A lone tryptophan sits on a strand in the binding site of the sporulation protein SsgA from Actinomycetes, a site that also takes in several acidic residues and a leucine-rich C-terminal helix. Variants of a 94-residue helical minibinder were ranked against this surface. All structures were computed, and computation rather than measurement decided whether a mutation strengthened binding, weakened it or left it alone.

Target sequence: MFNETRIGTATVVEFIRPDGTVEPMNVDLQYRSDDPHAVTMRFQTRDQESTWVCGRELLSDGLLSPAGIGDVRLRPDHGDVLVLELFTEDSHAVFHLSADELGRFLDSTYAVVPAGREALDFELLLKDLLA

Starting binder sequence: SLKEKKKILKVLEKLIEKIAKKPNKDMKKRLKEILDEEDEDFDEEEEEIKRIILEIAIARSEDAKNDKELKQRIIVILWLFRKFIKKEIEEEEQ

In silico complex, binder last:
């Protein structure tokens, strides 16, 4: 049985308001080896925190091409910029993130739990579904 | 078989679409409604695939702290399985 490993980093992203103004925002990225498919993003405003759980592989895919079809969507833009979109019931938030910073964070998570070492054994699930 | 894998992919994509469109509030109830509802586009095998996949995704998301996180975790699992199945289909078609 493996012990839990936690990886975290604090970064600053750009919140793009509907009127086009840009506000810097602190974001903590967190990953746990016992929850290997998920990355937690904690967005910190003045005295509020918003927590979002998203797929590690969705974030990895989003470094290269548009990814996501749910409440979390990520796509590359020009240069080192990624566009992250978060949807709530009534609103839509847009953030600009650094591809280098996200990429380095994801690389550190893959060093702890490599890709394809999923807690869900999709091969066994597929076998059961085809039986 | 390739046909059955394509049925699995169809079910996964429909589930992701349905769940993504639901409000966060009362997510457990909404997931149960999806399990109990028969989809006109699904045959009996596809309905059974739906039940198995969604029940597993719900079970793997029991530690979600609230409705928002539950929805997010379910979509993460479904999206990963969708990606896995797409790879399986592509490899078989080569």
């Amino acid at each position: 049985m493996f012990n839990e490993t936690r990886i975290g980093t604090a970064t600053v992203v750009e919140f793009i308001r509907p009127d086009g103004t840009v506000e810097p925002m602190n974001v903590d990225l967190q990953y746990r080896s016992d929850d290997p498919h998920a990355v937690t993003m904690r967005f910190q405003t003045r005295d509020q925190e918003s927590t979002w759980v998203c797929g590690r592989e969705l974030l990895s895919d989003g470094l290269l091409s548009p990814a996501g079809i749910g409440d979390v969507r990520l796509r590359p833009d020009h240069g080192d910029v990624l566009v992250l979109e978060l949807f709530t019931e009534d609103s839509h938030a847009v953030f600009h993130l650094s591809a280098d910073e996200l990429g380095r964070f994801l690389d550190s998570t893959y060093a702890v739990v490599p890709a394809g070492r999923e807690a869900l054994d999709f091969e066994l699930l597929l076998k059961d579904l085809l039986a | 078989s390739l046909k059955e894998k394509k049925k699995i992919l169809k079910v996964l994509e429909k589930l992701i679409e349905k769940i993504a469109k639901k409000p966060n509030k009362d997510m457990k109830k909404r997931l149960k409604e999806i399990l109990d509802e028969e989809d006109e586009d699904f045959d009996e095998e596809e309905e059974e695939i739906k039940r198995i996949i969604l029940e597993i995704a719900i079970a793997r998301s029991e530690d979600a702290k609230n409705d928002k996180e539950l929805k997010q975790r379910i979509i993460v699992i479904l999206w990963l399985f969708r990606k896995f199945i797409k790879k399986e289909i592509e490899e078989e078609e080569q």

In the starting model, binder helix 4 ran across the site from target Trp52 to Leu126, while helices 1 and 3 covered target Leu125, Leu129 and Leu130. Each candidate was made from, and compared with, the best design up to that point, called the reference.

## Candidate 1: Trp79Tyr

Trp79Tyr, in binder helix 4, was expected to help binding greatly. The tryptophan had rested against target Leu58 and Ile69. Tyrosine kept the Leu58 contact and formed a hydrogen bond to target Asp61, suggesting that a hydroxyl-tipped ring suited this border between nonpolar and acidic surface. The candidate became the reference.

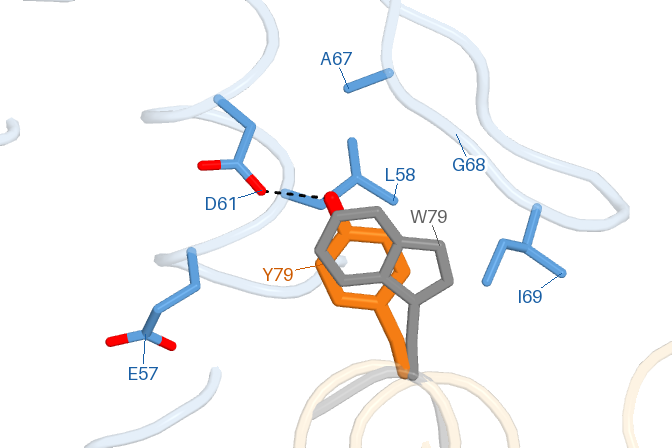
Binder Trp79Tyr, with the old side chain in gray, the new one in orange and target residues, including Leu58, Asp61 and Ile69, in blue. Dashes in these pictures mark polar contacts in a single prediction; a bond that most other predictions lack is treated as absent in the text.

## Candidate 2: Val76Ile

Also in helix 4, Val76Ile was expected to help and was carried forward. Valine had contacted target His37, Cys54 and Gly55, and isoleucine reached Val53 as well. Its extra carbon probably filled space against the target strand.

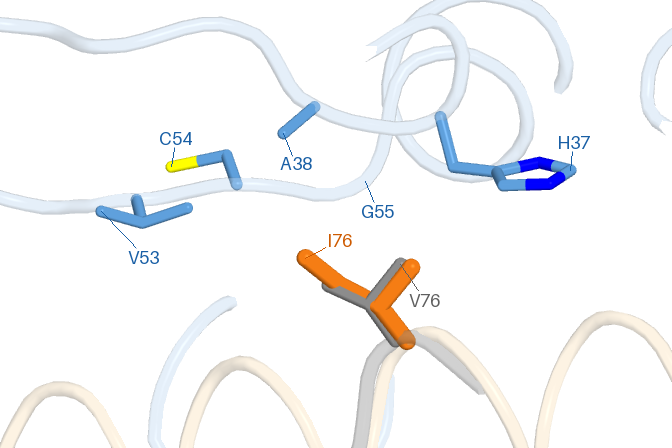
Binder Val76Ile beside target His37, Val53, Cys54 and Gly55.

## Candidate 3: Ile49Glu

Little change was predicted for Ile49Glu in helix 3, so the reference stood. Isoleucine had only grazed target Leu129, whereas glutamate lay against it. Any gain in packing may have been offset by placing a charge beside a leucine.

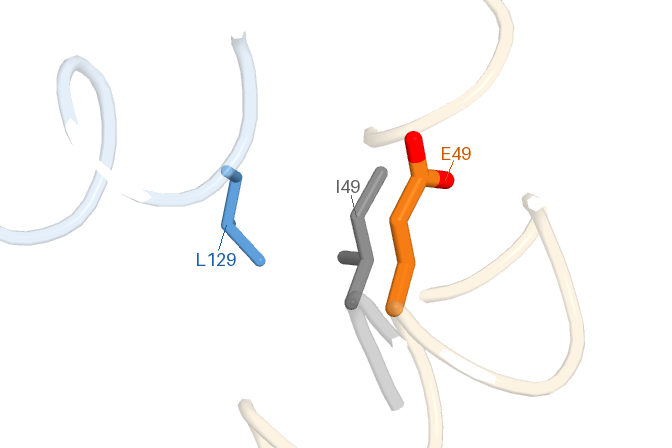
Binder Ile49Glu with target Leu129.

## Candidate 4: Lys83His

The helix 4 mutation Lys83His was expected to hurt severely and was dropped. Lysine had formed salt bridges with target Glu57 and Asp61, which the shorter, largely neutral histidine scarcely reached. Nearby contacts shifted too, with binder Phe84 leaving target Phe122 and Leu126 for Gly116. The lost charge pairing was the likeliest cause.

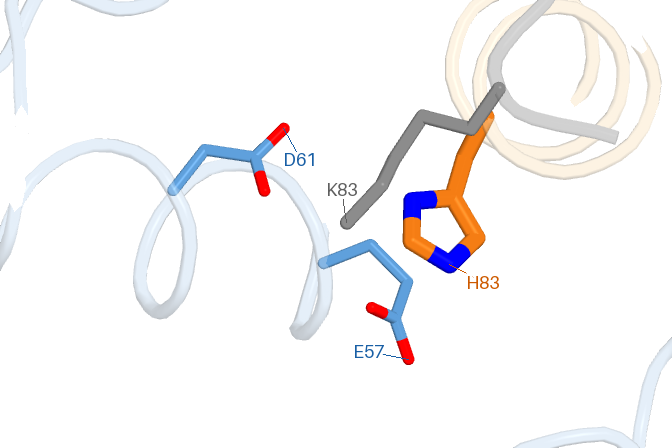
Binder Lys83His near target Glu57 and Asp61.

## Candidate 5: Ile56Tyr

Ile56Tyr in helix 3 was expected to help, and it entered the reference. Where isoleucine had met only target Leu125, tyrosine also contacted Phe122 and hydrogen-bonded to the backbone of Asp121. This wider reach apparently outweighed two changes elsewhere: binder Glu4 lost contact with target Leu130, and binder Glu88 came close to the similarly charged target Glu123.

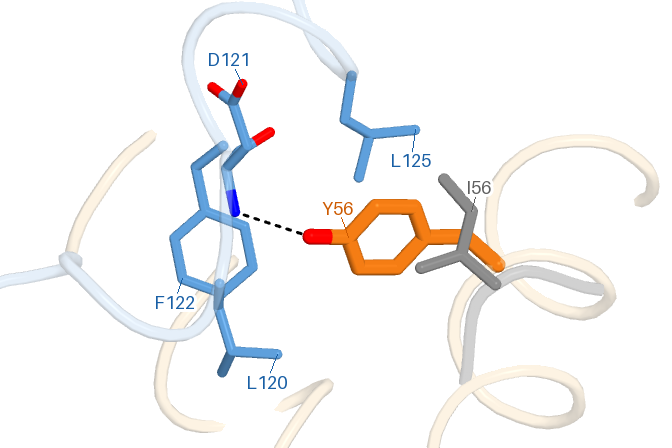
Binder Ile56Tyr among target Leu120, Asp121, Phe122 and Leu125.

## Candidate 6: Gln72Phe

In helix 4, Gln72Phe was expected to hurt a great deal and was not kept. Both side chains lay against target Trp52 and Val53, but only glutamine hydrogen-bonded to the Val53 backbone. Binder Glu69 and Ile76 also lost their contacts with Val53, although binder Arg82 gained one with target Ile69. The bulky ring may have pushed this part of the helix away from the strand.

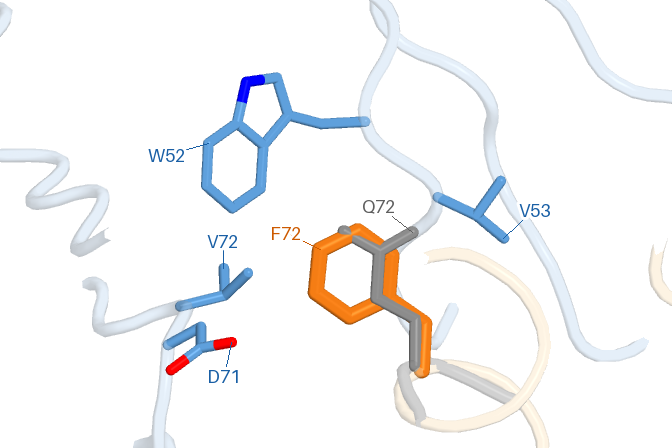
Binder Gln72Phe with target Trp52, Val53, Asp71 and Val72.

## Candidate 7: Arg73Phe

Arg73Phe, at the next position in helix 4, was expected to hurt binding sharply. Arginine's salt bridge with target Asp35 gave way to a nonpolar contact with target Val53, which binder Ile76 no longer touched. The ring seemed a poor substitute for the charge pair, and arginine was retained.

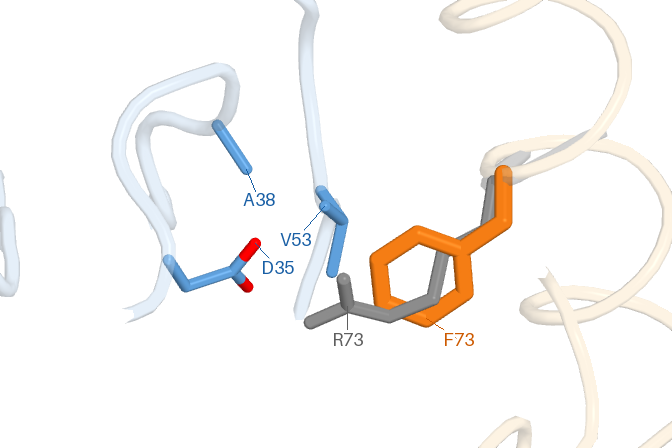
Binder Arg73Phe near target Asp35, Ala38 and Val53.

## Candidate 8: Ile77Val

Shortening a helix 4 side chain with Ile77Val was expected neither to help nor to hurt. Both residues only brushed target Phe122, so the missing carbon probably had little role at the interface. The reference kept isoleucine.

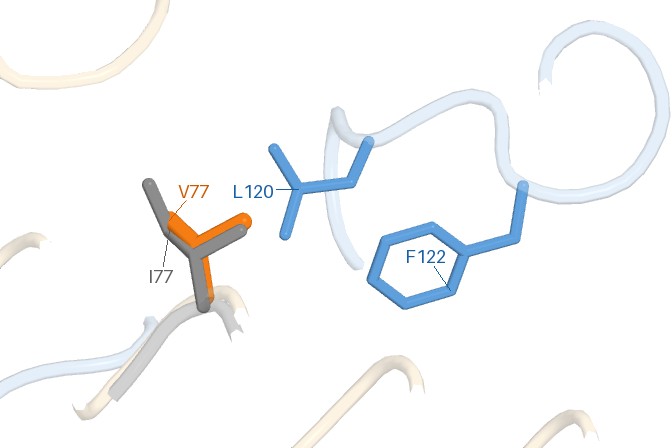
Binder Ile77Val beside target Leu120 and Phe122.

## Candidate 9: Gln72Asn

Gln72Asn in helix 4 left predicted binding about the same and was not adopted. Asparagine preserved the hydrogen bond to the target Val53 backbone but gave up glutamine's packing against Trp52 and Val53. Binder Ile76 also lost touch with Val53, while binder Glu88 was no longer close to target Glu123. These changes were presumably small or cancelled out.

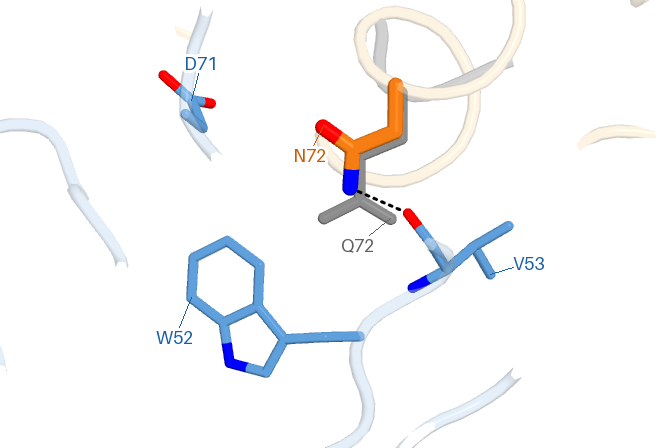
Binder Gln72Asn with target Trp52, Val53 and Asp71.

## Candidate 10: Gln72Ala

At the same position, Gln72Ala was expected to make little difference, and glutamine stayed. Alanine still touched target Val53, but the backbone hydrogen bond and the Trp52 contact disappeared, as did binder Ile76's contact with Val53. The hydrogen bond therefore appeared dispensable, which pointed to bulk as the problem with phenylalanine.

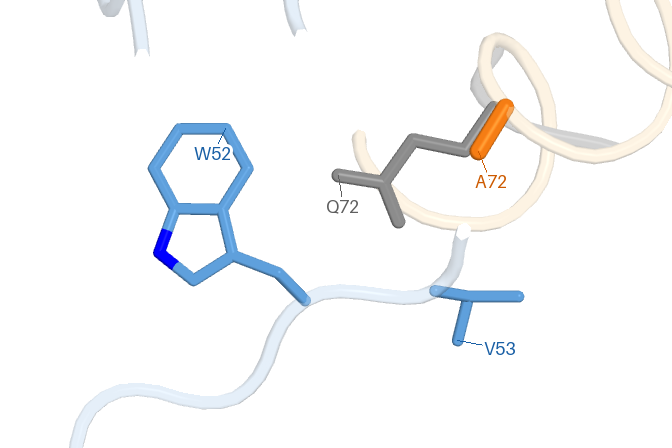
Binder Gln72Ala next to target Trp52 and Val53.

## Candidate 11: Ile75Phe

The candidate carrying Ile75Phe in helix 4 was expected to be helped by the change and became the reference. Isoleucine had contacted target Ile69, and phenylalanine extended over Gly70 too, plausibly because glycine leaves backbone open to a flat ring. In addition, binder Arg73 gained contact with target Val53, and binder Ile76 with target His37 and Ala38.

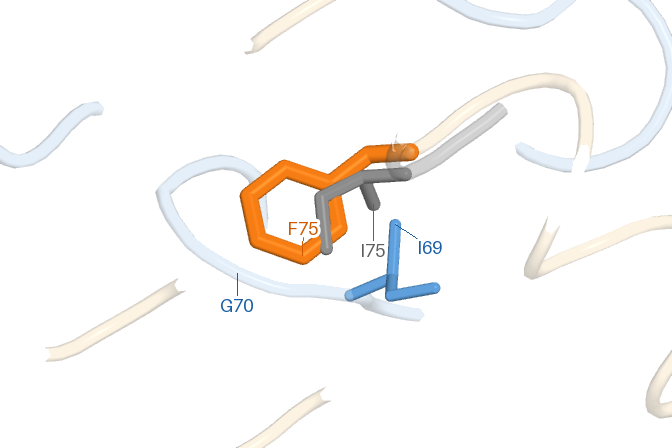
Binder Ile75Phe beside target Ile69 and Gly70.

## Candidate 12: Glu88Ser

No appreciable effect was expected from Glu88Ser, late in helix 4, and it was set aside. Serine removed a negative charge near target Glu123 but also lost most of glutamate's contact with target Leu126. Reduced repulsion and reduced packing may have balanced.

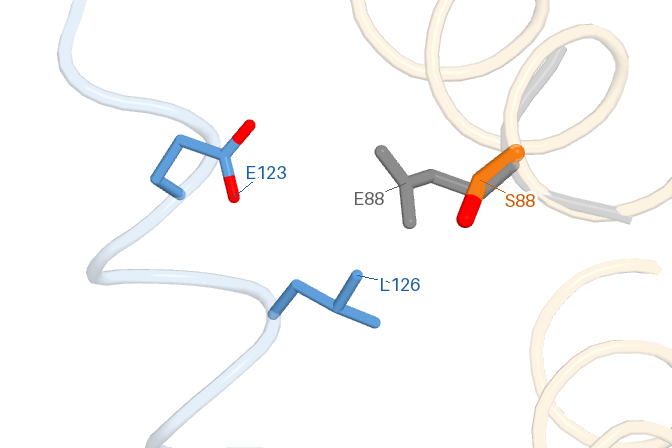
Binder Glu88Ser near target Glu123 and Leu126.

## Candidate 13: Lys25Tyr

The binder loop mutation Lys25Tyr was predicted to be roughly neutral. Tyrosine leaned on target Glu89, which lysine had hardly reached, but a ring against an acidic loop residue seemed to add little. The reference was unchanged.

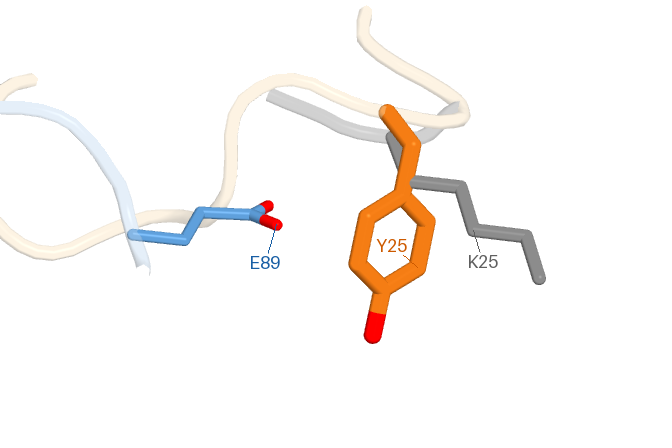
Binder Lys25Tyr with target Glu89.

## Candidate 14: Gln72Asn

Gln72Asn, now in a helix 4 that carried Phe75, was again expected to leave binding much as it was. Asparagine kept both the backbone hydrogen bond and the packing at target Val53, losing only Trp52. Contact with the tryptophan from this position thus seemed to matter little, and the mutation was not carried forward.

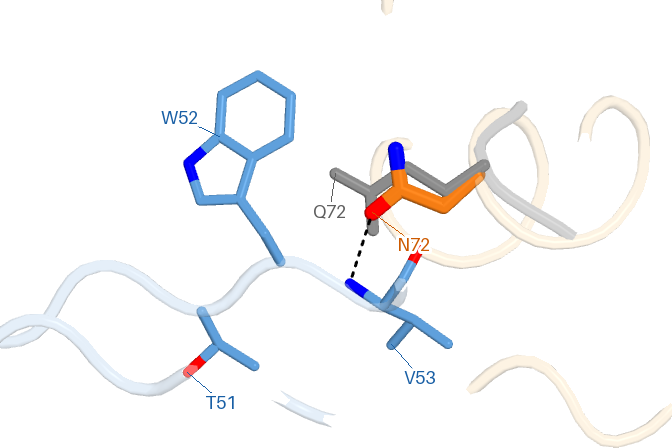
Binder Gln72Asn alongside target Thr51, Trp52 and Val53.

## Candidate 15: Pro23Tyr

Pro23Tyr, in the loop after helix 1, was expected to hurt and was discarded. Proline had sat against target Glu89, whereas tyrosine made only glancing contact. Binder Arg82 also lost a hydrogen bond to the backbone of target Gly68, although binder Lys71 gained packing with target Asp71. Proline's rigidity may have helped hold the loop in place.

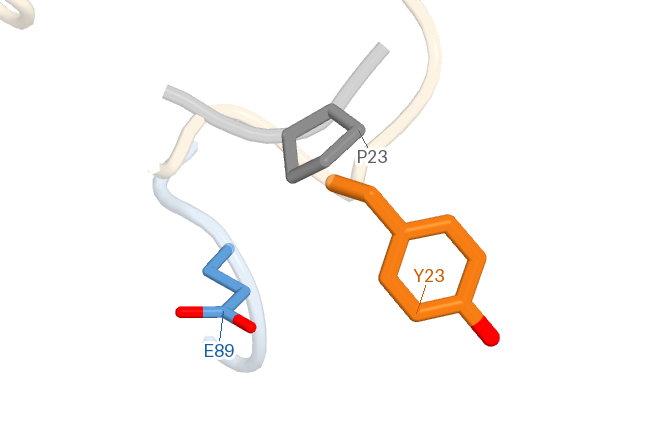
Binder Pro23Tyr next to target Glu89.

## Candidate 16: Phe81Leu

With Phe81Leu in helix 4, predicted binding held about level, and the reference stood. Leucine maintained the contacts with target Phe122 and Leu125 but fell short of Leu129. A smaller nonpolar residue apparently sufficed, perhaps because other binder side chains also covered Leu129.

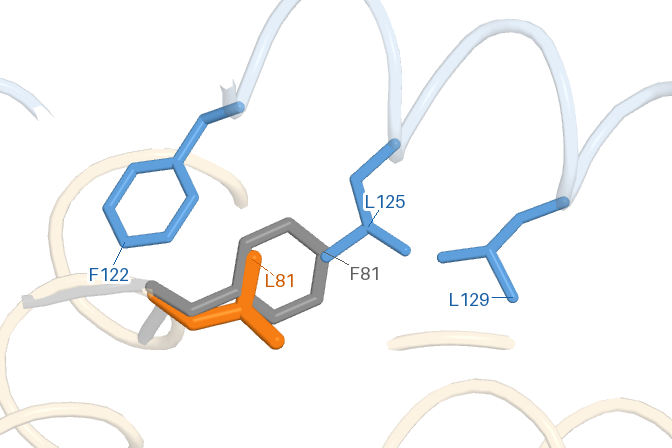
Binder Phe81Leu among target Phe122, Leu125 and Leu129.

## Candidate 17: Tyr56Thr

In helix 3, Tyr56Thr was expected to hurt, so tyrosine remained. Threonine touched target Leu125 but not Phe122, and the hydrogen bond from binder Arg82 to target Gly68 was lost. As with the earlier isoleucine, a short branched side chain seemed unable to span the patch that tyrosine covered.

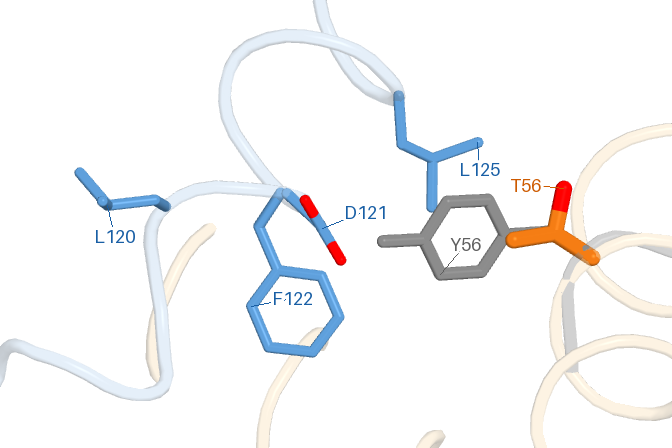
Binder Tyr56Thr with target Leu120, Asp121, Phe122 and Leu125.

## The best design

Candidate 11 ranked best overall, combining Ile56Tyr, Ile75Phe, Val76Ile and Trp79Tyr. It was predicted to bind far better than the starting design, and its interface was modelled with confidence.

Final binder sequence: SLKEKKKILKVLEKLIEKIAKKPNKDMKKRLKEILDEEDEDFDEEEEEIKRIILEYAIARSEDAKNDKELKQRIFIILYLFRKFIKKEIEEEEQ

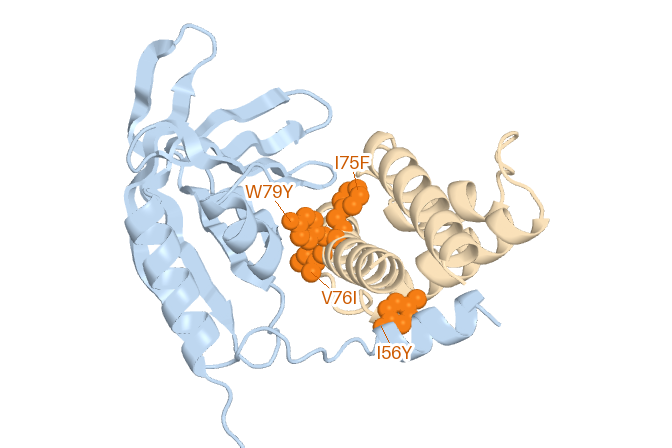
The whole final complex, with the target in pale blue, the binder in pale orange and the side chains that differ from the start as orange spheres.

## What the predictions favored

The predictions favored a binder whose helix 4 laid nonpolar side chains across the site and paired with the target's acids. On the polar side, this meant long, positive residues at binder position 83, for target Glu57 and Asp61, and at 73, for target Asp35, with tyrosine at 79 donating a hydrogen bond to Asp61. For packing, they preferred isoleucine at binder position 76 against target Val53 to Gly55, phenylalanine at 75 over target Ile69 and Gly70, and tyrosine at 56, on helix 3, across target Phe122 and Leu125.

Binder position 72 accepted glutamine, asparagine or alanine, and 81 accepted phenylalanine or leucine. The single mutations tried at binder positions 25, 49, 77 and 88 made little predicted difference. The changes to avoid in the binder were trading Lys83 or Arg73 for a ring that could not keep the salt bridges, placing a bulky aromatic at 72, shrinking Tyr56 and replacing the loop's Pro23 with tyrosine.